Engineer: The target is a bacterial polymerase nucleotidyl transferase domain-containing protein: MIDLDTYQTQIADICKALAIKRLDLVGSAARDDFCPLDSDIDVLVEFEGSADLFHRYFELKARLEALFGKKVDVIQARAVKNPYVRKTIERDRILVYGA

The starting design is a 94-residue minibinder: GAEELKKEVEKALKKYRKIFKDSPALQRLFDIFENMVMRFFNDIEDLQEMLKKAEKDKKLRKKLLKMIGEDKRDIRGLLKMFKEYMKEQWKLMN

How does it sit on the target?

Analyst: The complexes are modeled, so both the structures and the binding outcomes are predictions, not measurements. The binder uses its second and third helices. At one end, its Leu29, Ile32, Phe33, Met36, Met81, Phe82 and Tyr85 cover a hydrophobic patch around target Phe54. At the other, its Asp43, Leu47, Met67, Glu70 and Asp71 gather around Lys81 in a target loop.

Engineer: Binder Met67, on helix 3, rests against that lysine. What does M67E do?

Analyst: It is expected to hurt, and the mutant has no reliable pose. A glutamate near a lysine looks reasonable, so the contacts do not explain the loss.

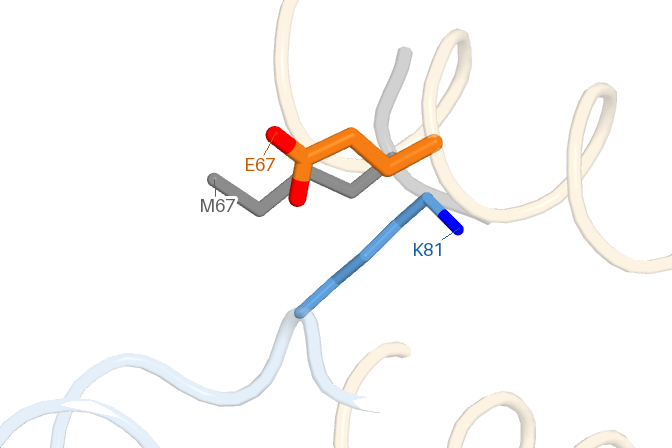
M67E beside target Lys81, with the old side chain gray, the new one orange and the target blue. Each close-up shows one of several predicted models, with close polar atoms joined by dashes; the discussion ignores those that don't recur across predictions.

Engineer: What about M36A with D71N? Binder Met36 lies on target Phe54 and Tyr57, and binder Asp71 forms a salt bridge with target Lys81.

Analyst: Predicted affinity falls sharply, and the binder's placement becomes uncertain. Less hydrophobic cover, the lost charge or both could be responsible.

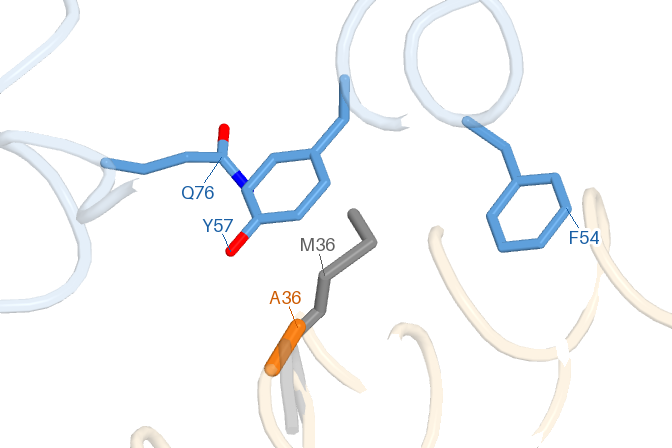
M36A laid onto the parent's pose, with target Phe54, Tyr57 and Gln76.

Engineer: Binder Asp43, on helix 2, touches target Ala79, Val80 and Lys81 and hydrogen-bonds to the backbone of Lys81 and Asn82. How does D43S fare?

Analyst: It ranks lower, with no dependable pose. Serine is shorter and neutral, so it probably cannot hold that loop as the carboxylate does.

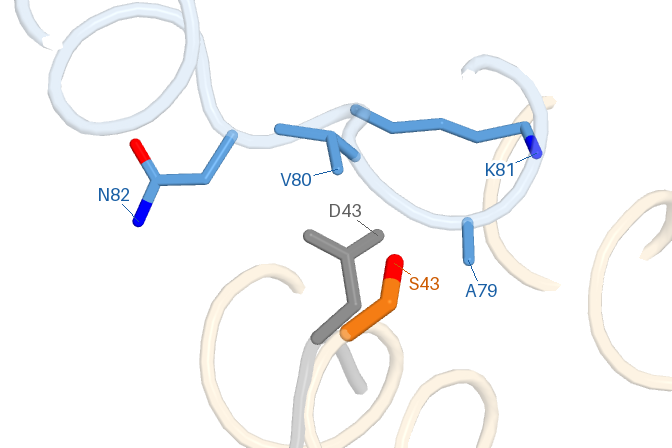
D43S beside target Ala79, Val80, Lys81 and Asn82.

Engineer: And M50I with D71Q? Binder Met50 meets target Pro83 and Tyr84, while binder Asp71 pairs with target Lys81.

Analyst: The pair is expected to reduce affinity greatly. The new contacts are uncertain, but glutamine cannot form the salt bridge, and branched isoleucine may fit less well than flexible methionine.

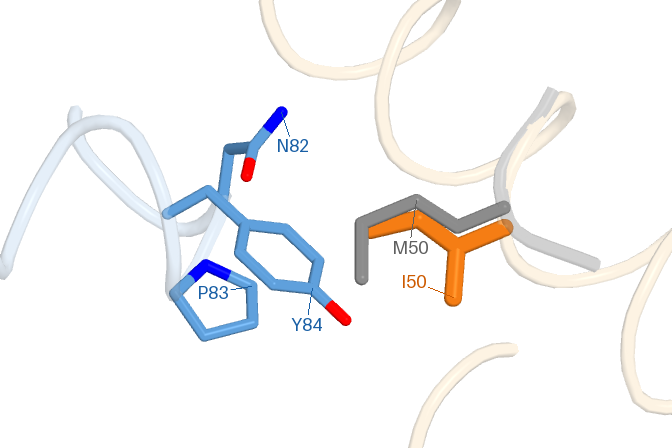
M50I near target Asn82, Pro83 and Tyr84.

Engineer: Binder Leu78, on helix 3, only grazes target Gln76. What happens with L78H?

Analyst: Predicted affinity rises, and this mutant becomes the parent, the design that further changes build on. His78 hydrogen-bonds to target Gln76 and lies against target Leu53, while binder Met81 gains contact with target Asp52. A ring that can both pack and hydrogen-bond seems to suit this partly polar spot.

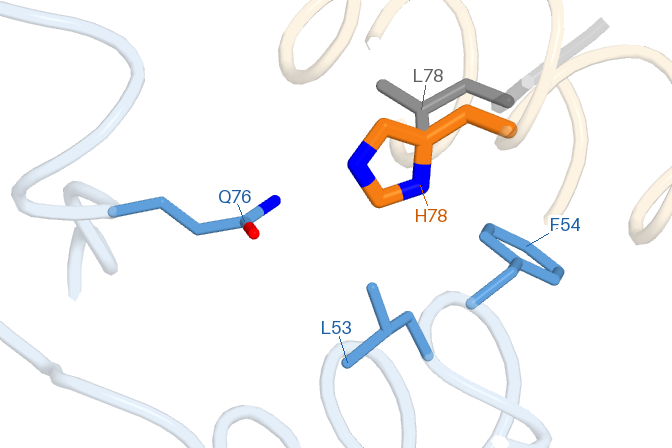
L78H with target Leu53, Phe54 and Gln76.

Engineer: Take F40Y with D71N. Binder Phe40, on helix 2, sits on target Arg78 and Ala79, and binder Asp71 bridges to target Lys81.

Analyst: That ranks far lower and cannot be placed with confidence. The added hydroxyl may lack room, or the lost charge may matter more. This mutant cannot separate the two.

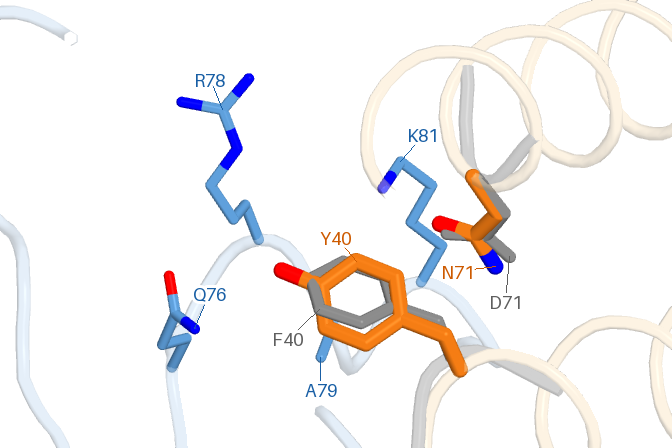
F40Y and D71N laid onto the parent's pose, with target Gln76, Arg78, Ala79 and Lys81.

Engineer: Binder Ile32, on helix 2, contacts target Tyr57, Phe58 and Lys61. What if I32W comes with D43A, at the aspartate holding the target loop?

Analyst: Together they are expected to hurt badly, and no clear pose emerges. Alanine cannot make the side-chain hydrogen bonds, which might be enough to account for it, so tryptophan's own effect is unknown.

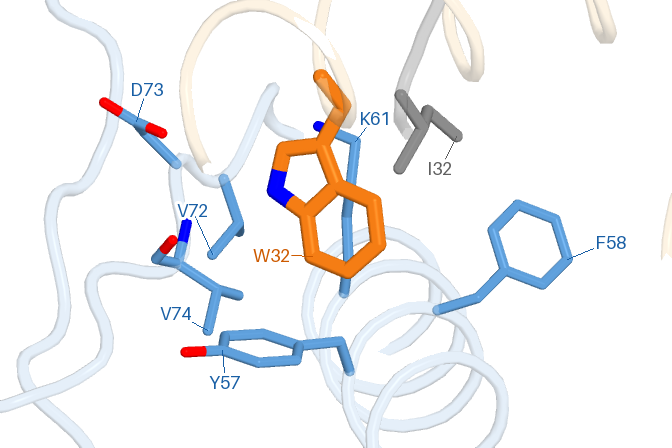
I32W among target residues including Tyr57, Phe58 and Lys61.

Engineer: In the parent, binder Leu29 on helix 2 touches target Phe54 and Phe58. How about L29F?

Analyst: Predicted affinity is about the same, so the parent stays. Phe29 touches the same rings, but some helix 3 contacts go, including the bond from binder His78 to target Gln76. Any benefit of the larger side chain may be offset there.

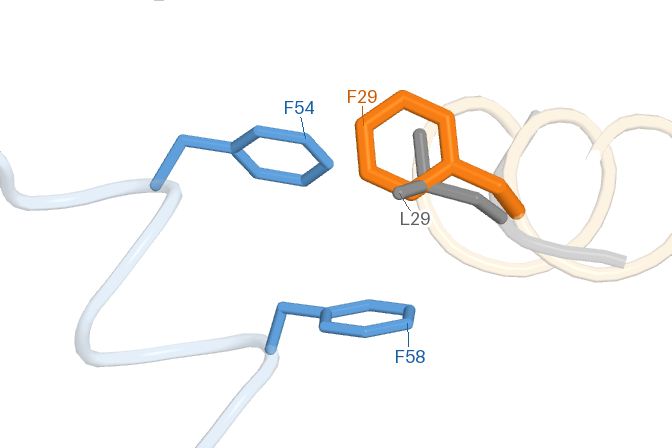
L29F with target Phe54 and Phe58.

Engineer: What does F40E do, where the binder's ring meets target Arg78 and Ala79?

Analyst: Predicted affinity falls steeply, leaving no trustworthy pose. Despite the nearby arginine, this position appears to need a packing surface more than a negative charge.

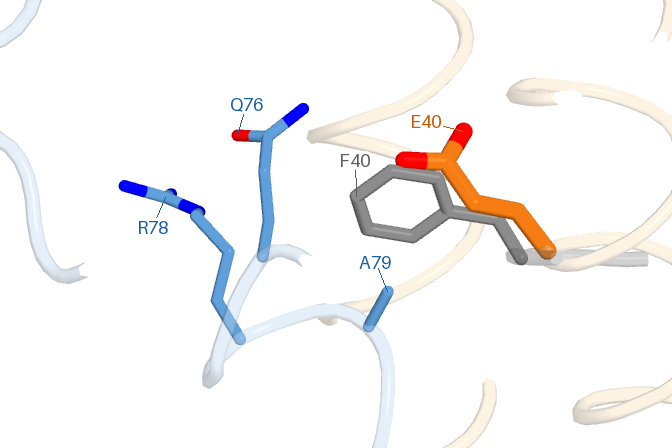
F40E laid onto the parent's pose, with target Gln76, Arg78 and Ala79.

Engineer: And D43L, replacing the binder aspartate bonded to the target loop's backbone?

Analyst: It ranks far lower, with its placement unresolved. Leucine would probably cover backbone NH groups without offering them a hydrogen-bond partner.

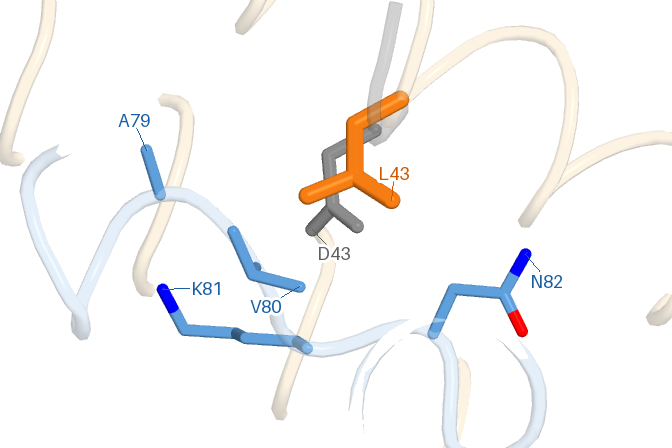
D43L laid onto the parent's pose, with target Ala79 through Asn82.

Engineer: Consider R39N with D71Q. Binder Arg39, on helix 2, touches target Ile75 and forms a salt bridge with target Asp73. Binder Asp71 has its bridge to target Lys81.

Analyst: This is expected to reduce affinity substantially, and the pose is uncertain. Neutral amides give up both salt bridges, a plausible cause, though each change's share is unknown.

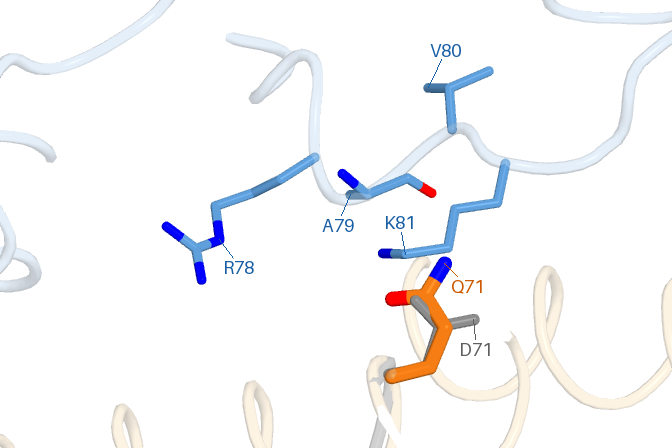
D71Q laid onto the parent's pose, with target Arg78 through Lys81.

Engineer: What about D43T, at the binder position bonded to target Lys81 and Asn82?

Analyst: Predicted affinity falls a long way, with no convincing pose. Threonine is polar but neutral and branched. Taken with serine and leucine, it suggests that the loop favors aspartate's particular shape and charge.

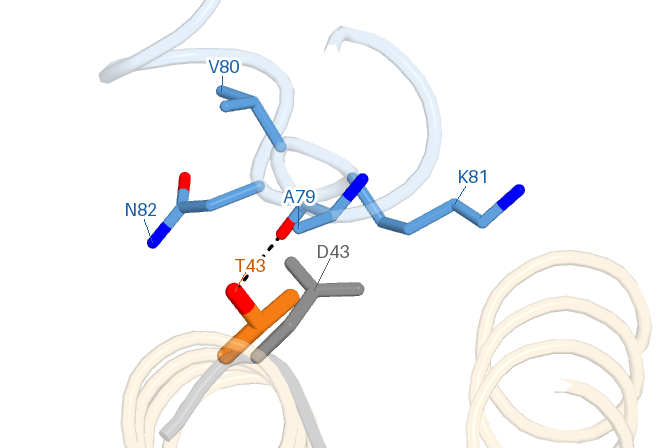
D43T beside target Ala79, Val80, Lys81 and Asn82.

Engineer: Binder Met81, on helix 3, lies against target Asp52 and Leu53. How does M81E fare?

Analyst: It is expected to enhance affinity and joins L78H in the parent. Glu81 hydrogen-bonds to the backbone of target Asp52, Leu53, Phe54 and His55, where a helix begins. Exposed NH groups at a helix's start suit a carboxylate. That capping probably outweighs the like charge of target Asp52 and the contacts lost by binder Leu29 and Met36 with target Phe54, and by binder Ile32 with target Tyr57.

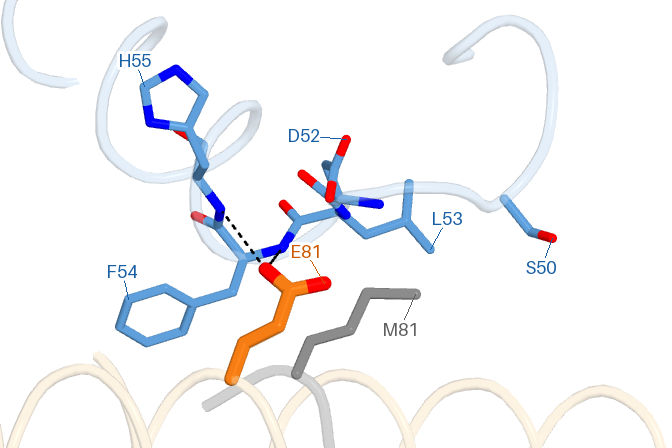
M81E with target Ser50 and Asp52 through His55.

Engineer: Binder Leu47, on helix 2, and Met67 both touch target Lys81. What comes of L47Y with M67R?

Analyst: The mutant ranks far lower and has no reliable placement. Arginine may repel the lysine, and tyrosine may crowd it.

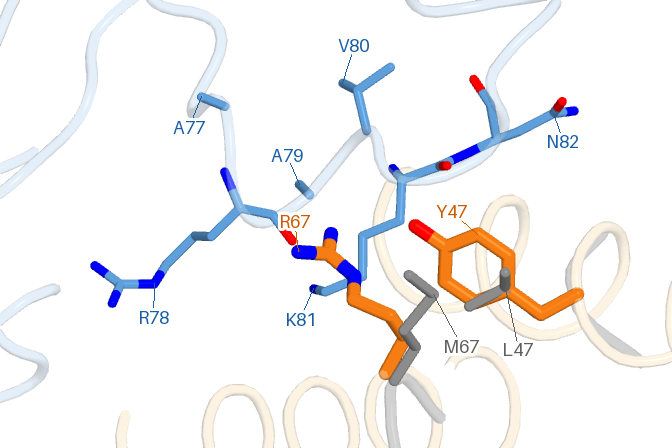
M67R and L47Y laid onto the parent's pose, with target Ala77 through Asn82.

Engineer: And I32D with M67D? Binder Ile32 now touches target Phe58 and Lys61, and binder Met67 touches target Lys81.

Analyst: Predicted affinity rises greatly, and both changes enter the parent. Each aspartate keeps its predecessor's neighbors, while binder Glu81 loses its bond to target Asp52's backbone. Both new acids are near lysines, so attraction may contribute, although neither forms a salt bridge. Neither can take the credit alone, and since M67E ranks lower in the starting design, negative charge at binder position 67 is not a sufficient explanation.

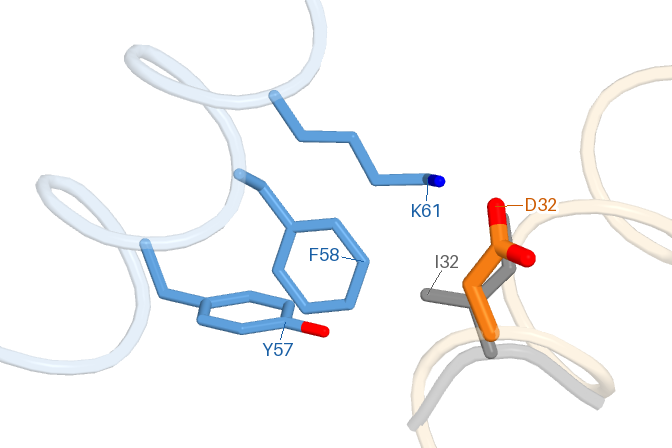
I32D with target Tyr57, Phe58 and Lys61.

Engineer: How about F33V with L47T? On helix 2, binder Phe33 meets target Phe54 and Phe58, and binder Leu47 meets target Lys81.

Analyst: It ranks about level, so the parent is kept. Val33 reaches both rings, while Thr47 makes no lasting contact. Binder Met36 picks up those rings too, and target Lys81 gains a salt bridge with binder Asp43 while losing touch with binder Glu70. The gains and losses may cancel.

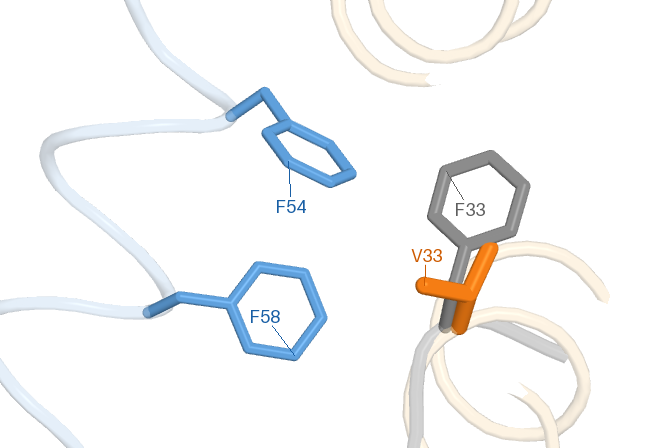
F33V with target Phe54 and Phe58.

Engineer: Binder Asp32 sits by target Phe58 and Lys61, and binder Met50 on target Pro83. What about D32H with M50Y?

Analyst: They are expected to hurt considerably. His32 keeps the same neighbors, and Tyr50 touches target Asn82, Pro83 and Tyr84, hydrogen-bonding to Asn82. These added contacts do not explain the drop, though losing the acid near target Lys61 might contribute.

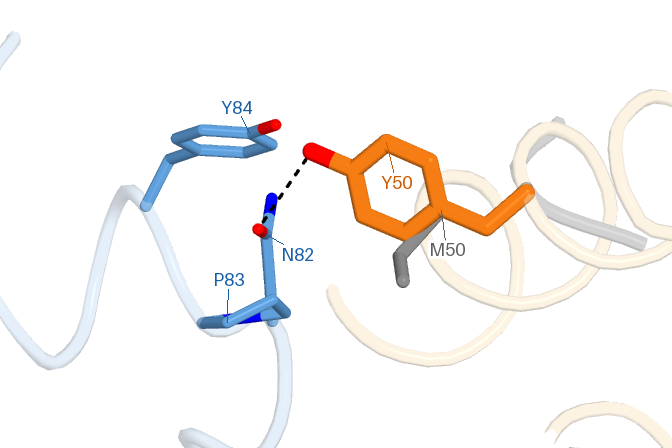
M50Y with target Asn82, Pro83 and Tyr84.

Engineer: Binder Tyr85, on helix 3, leans on target Phe54. What does Y85M do?

Analyst: Predicted affinity is essentially unchanged, and the change is not kept. Met85 still touches target Phe54, as binder His78 now does, while binder Glu81 loses its bond to target Leu53's backbone. Nonpolar contact without a ring seems adequate here.

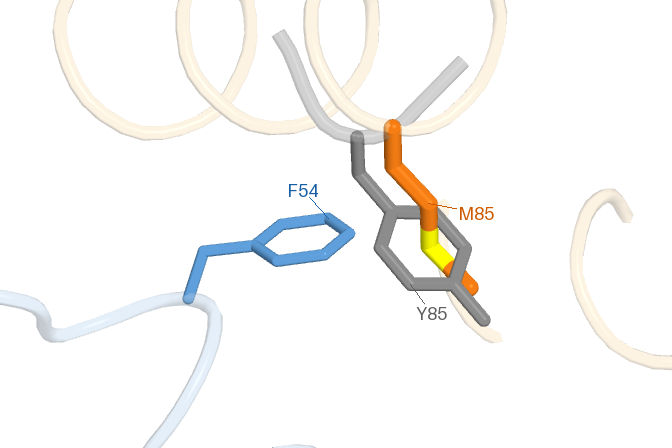
Y85M beside target Phe54.

Engineer: And D32E with L47R? Binder Asp32 contacts target Phe58 and Lys61, and binder Leu47 contacts target Lys81.

Analyst: That mutant ranks far lower. Glu32 adds a salt bridge to target Lys61, and Arg47 bonds to target Lys81's backbone. However, binder Asp43, Asp46 and Met50 lose their packing against target Val80, Asn82 and Pro83, respectively. Arginine may disturb the fit along that loop, but its effect is not isolated.

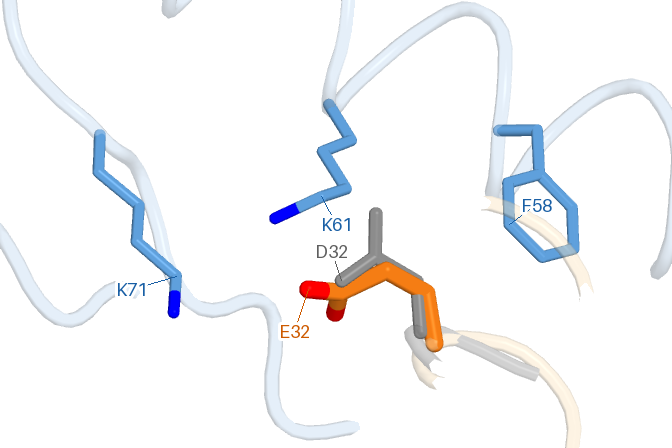
D32E with target Phe58, Lys61 and Lys71.

Engineer: Which design ranks highest overall?

Analyst: The one carrying I32D, M67D, L78H and M81E, which ranks far higher than the start and has a confidently predicted interface: GAEELKKEVEKALKKYRKIFKDSPALQRLFDDFENMVMRFFNDIEDLQEMLKKAEKDKKLRKKLLKDIGEDKRDIRGHLKEFKEYMKEQWKLMN

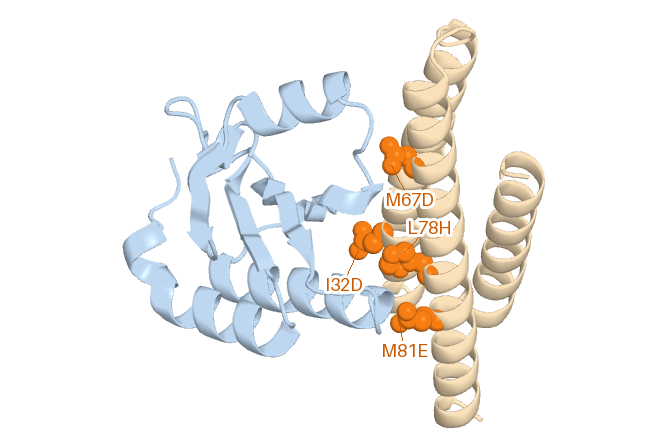
The final complex, with the target pale blue, the binder pale orange and the side chains that differ from the start as orange spheres.

Engineer: What does this target want from a binder?

Analyst: The predictions favor carboxylates that meet exposed target backbone: binder Asp43 at the Lys81 and Asn82 loop, and binder Glu81 at the helix starting at Leu53. They also favor acidic surroundings for the target's basic residues, with binder Asp67, Glu70 and Asp71 around Lys81, Asp74 at Arg78, and Asp32 near Lys61. The support for Asp32, Asp67 and Asp71 comes from paired changes, and that for Glu70 and Asp74 from contacts alone.

Between the two ends, the predictions favor binder Phe40 for packing on target Arg78 and Ala79, and the polar ring of binder His78 beside target Leu53. Target Phe54 and Phe58 take hydrophobic cover, with some latitude at binder positions 29, 33 and 85.

They disfavor replacing binder Asp43, or putting glutamate at binder positions 40 or 67. Mutants that neutralize binder Asp71 or bring an arginine beside target Lys81 also rank far lower, though each carries a second change. An extra hydrogen bond or salt bridge does not by itself ensure higher predicted affinity.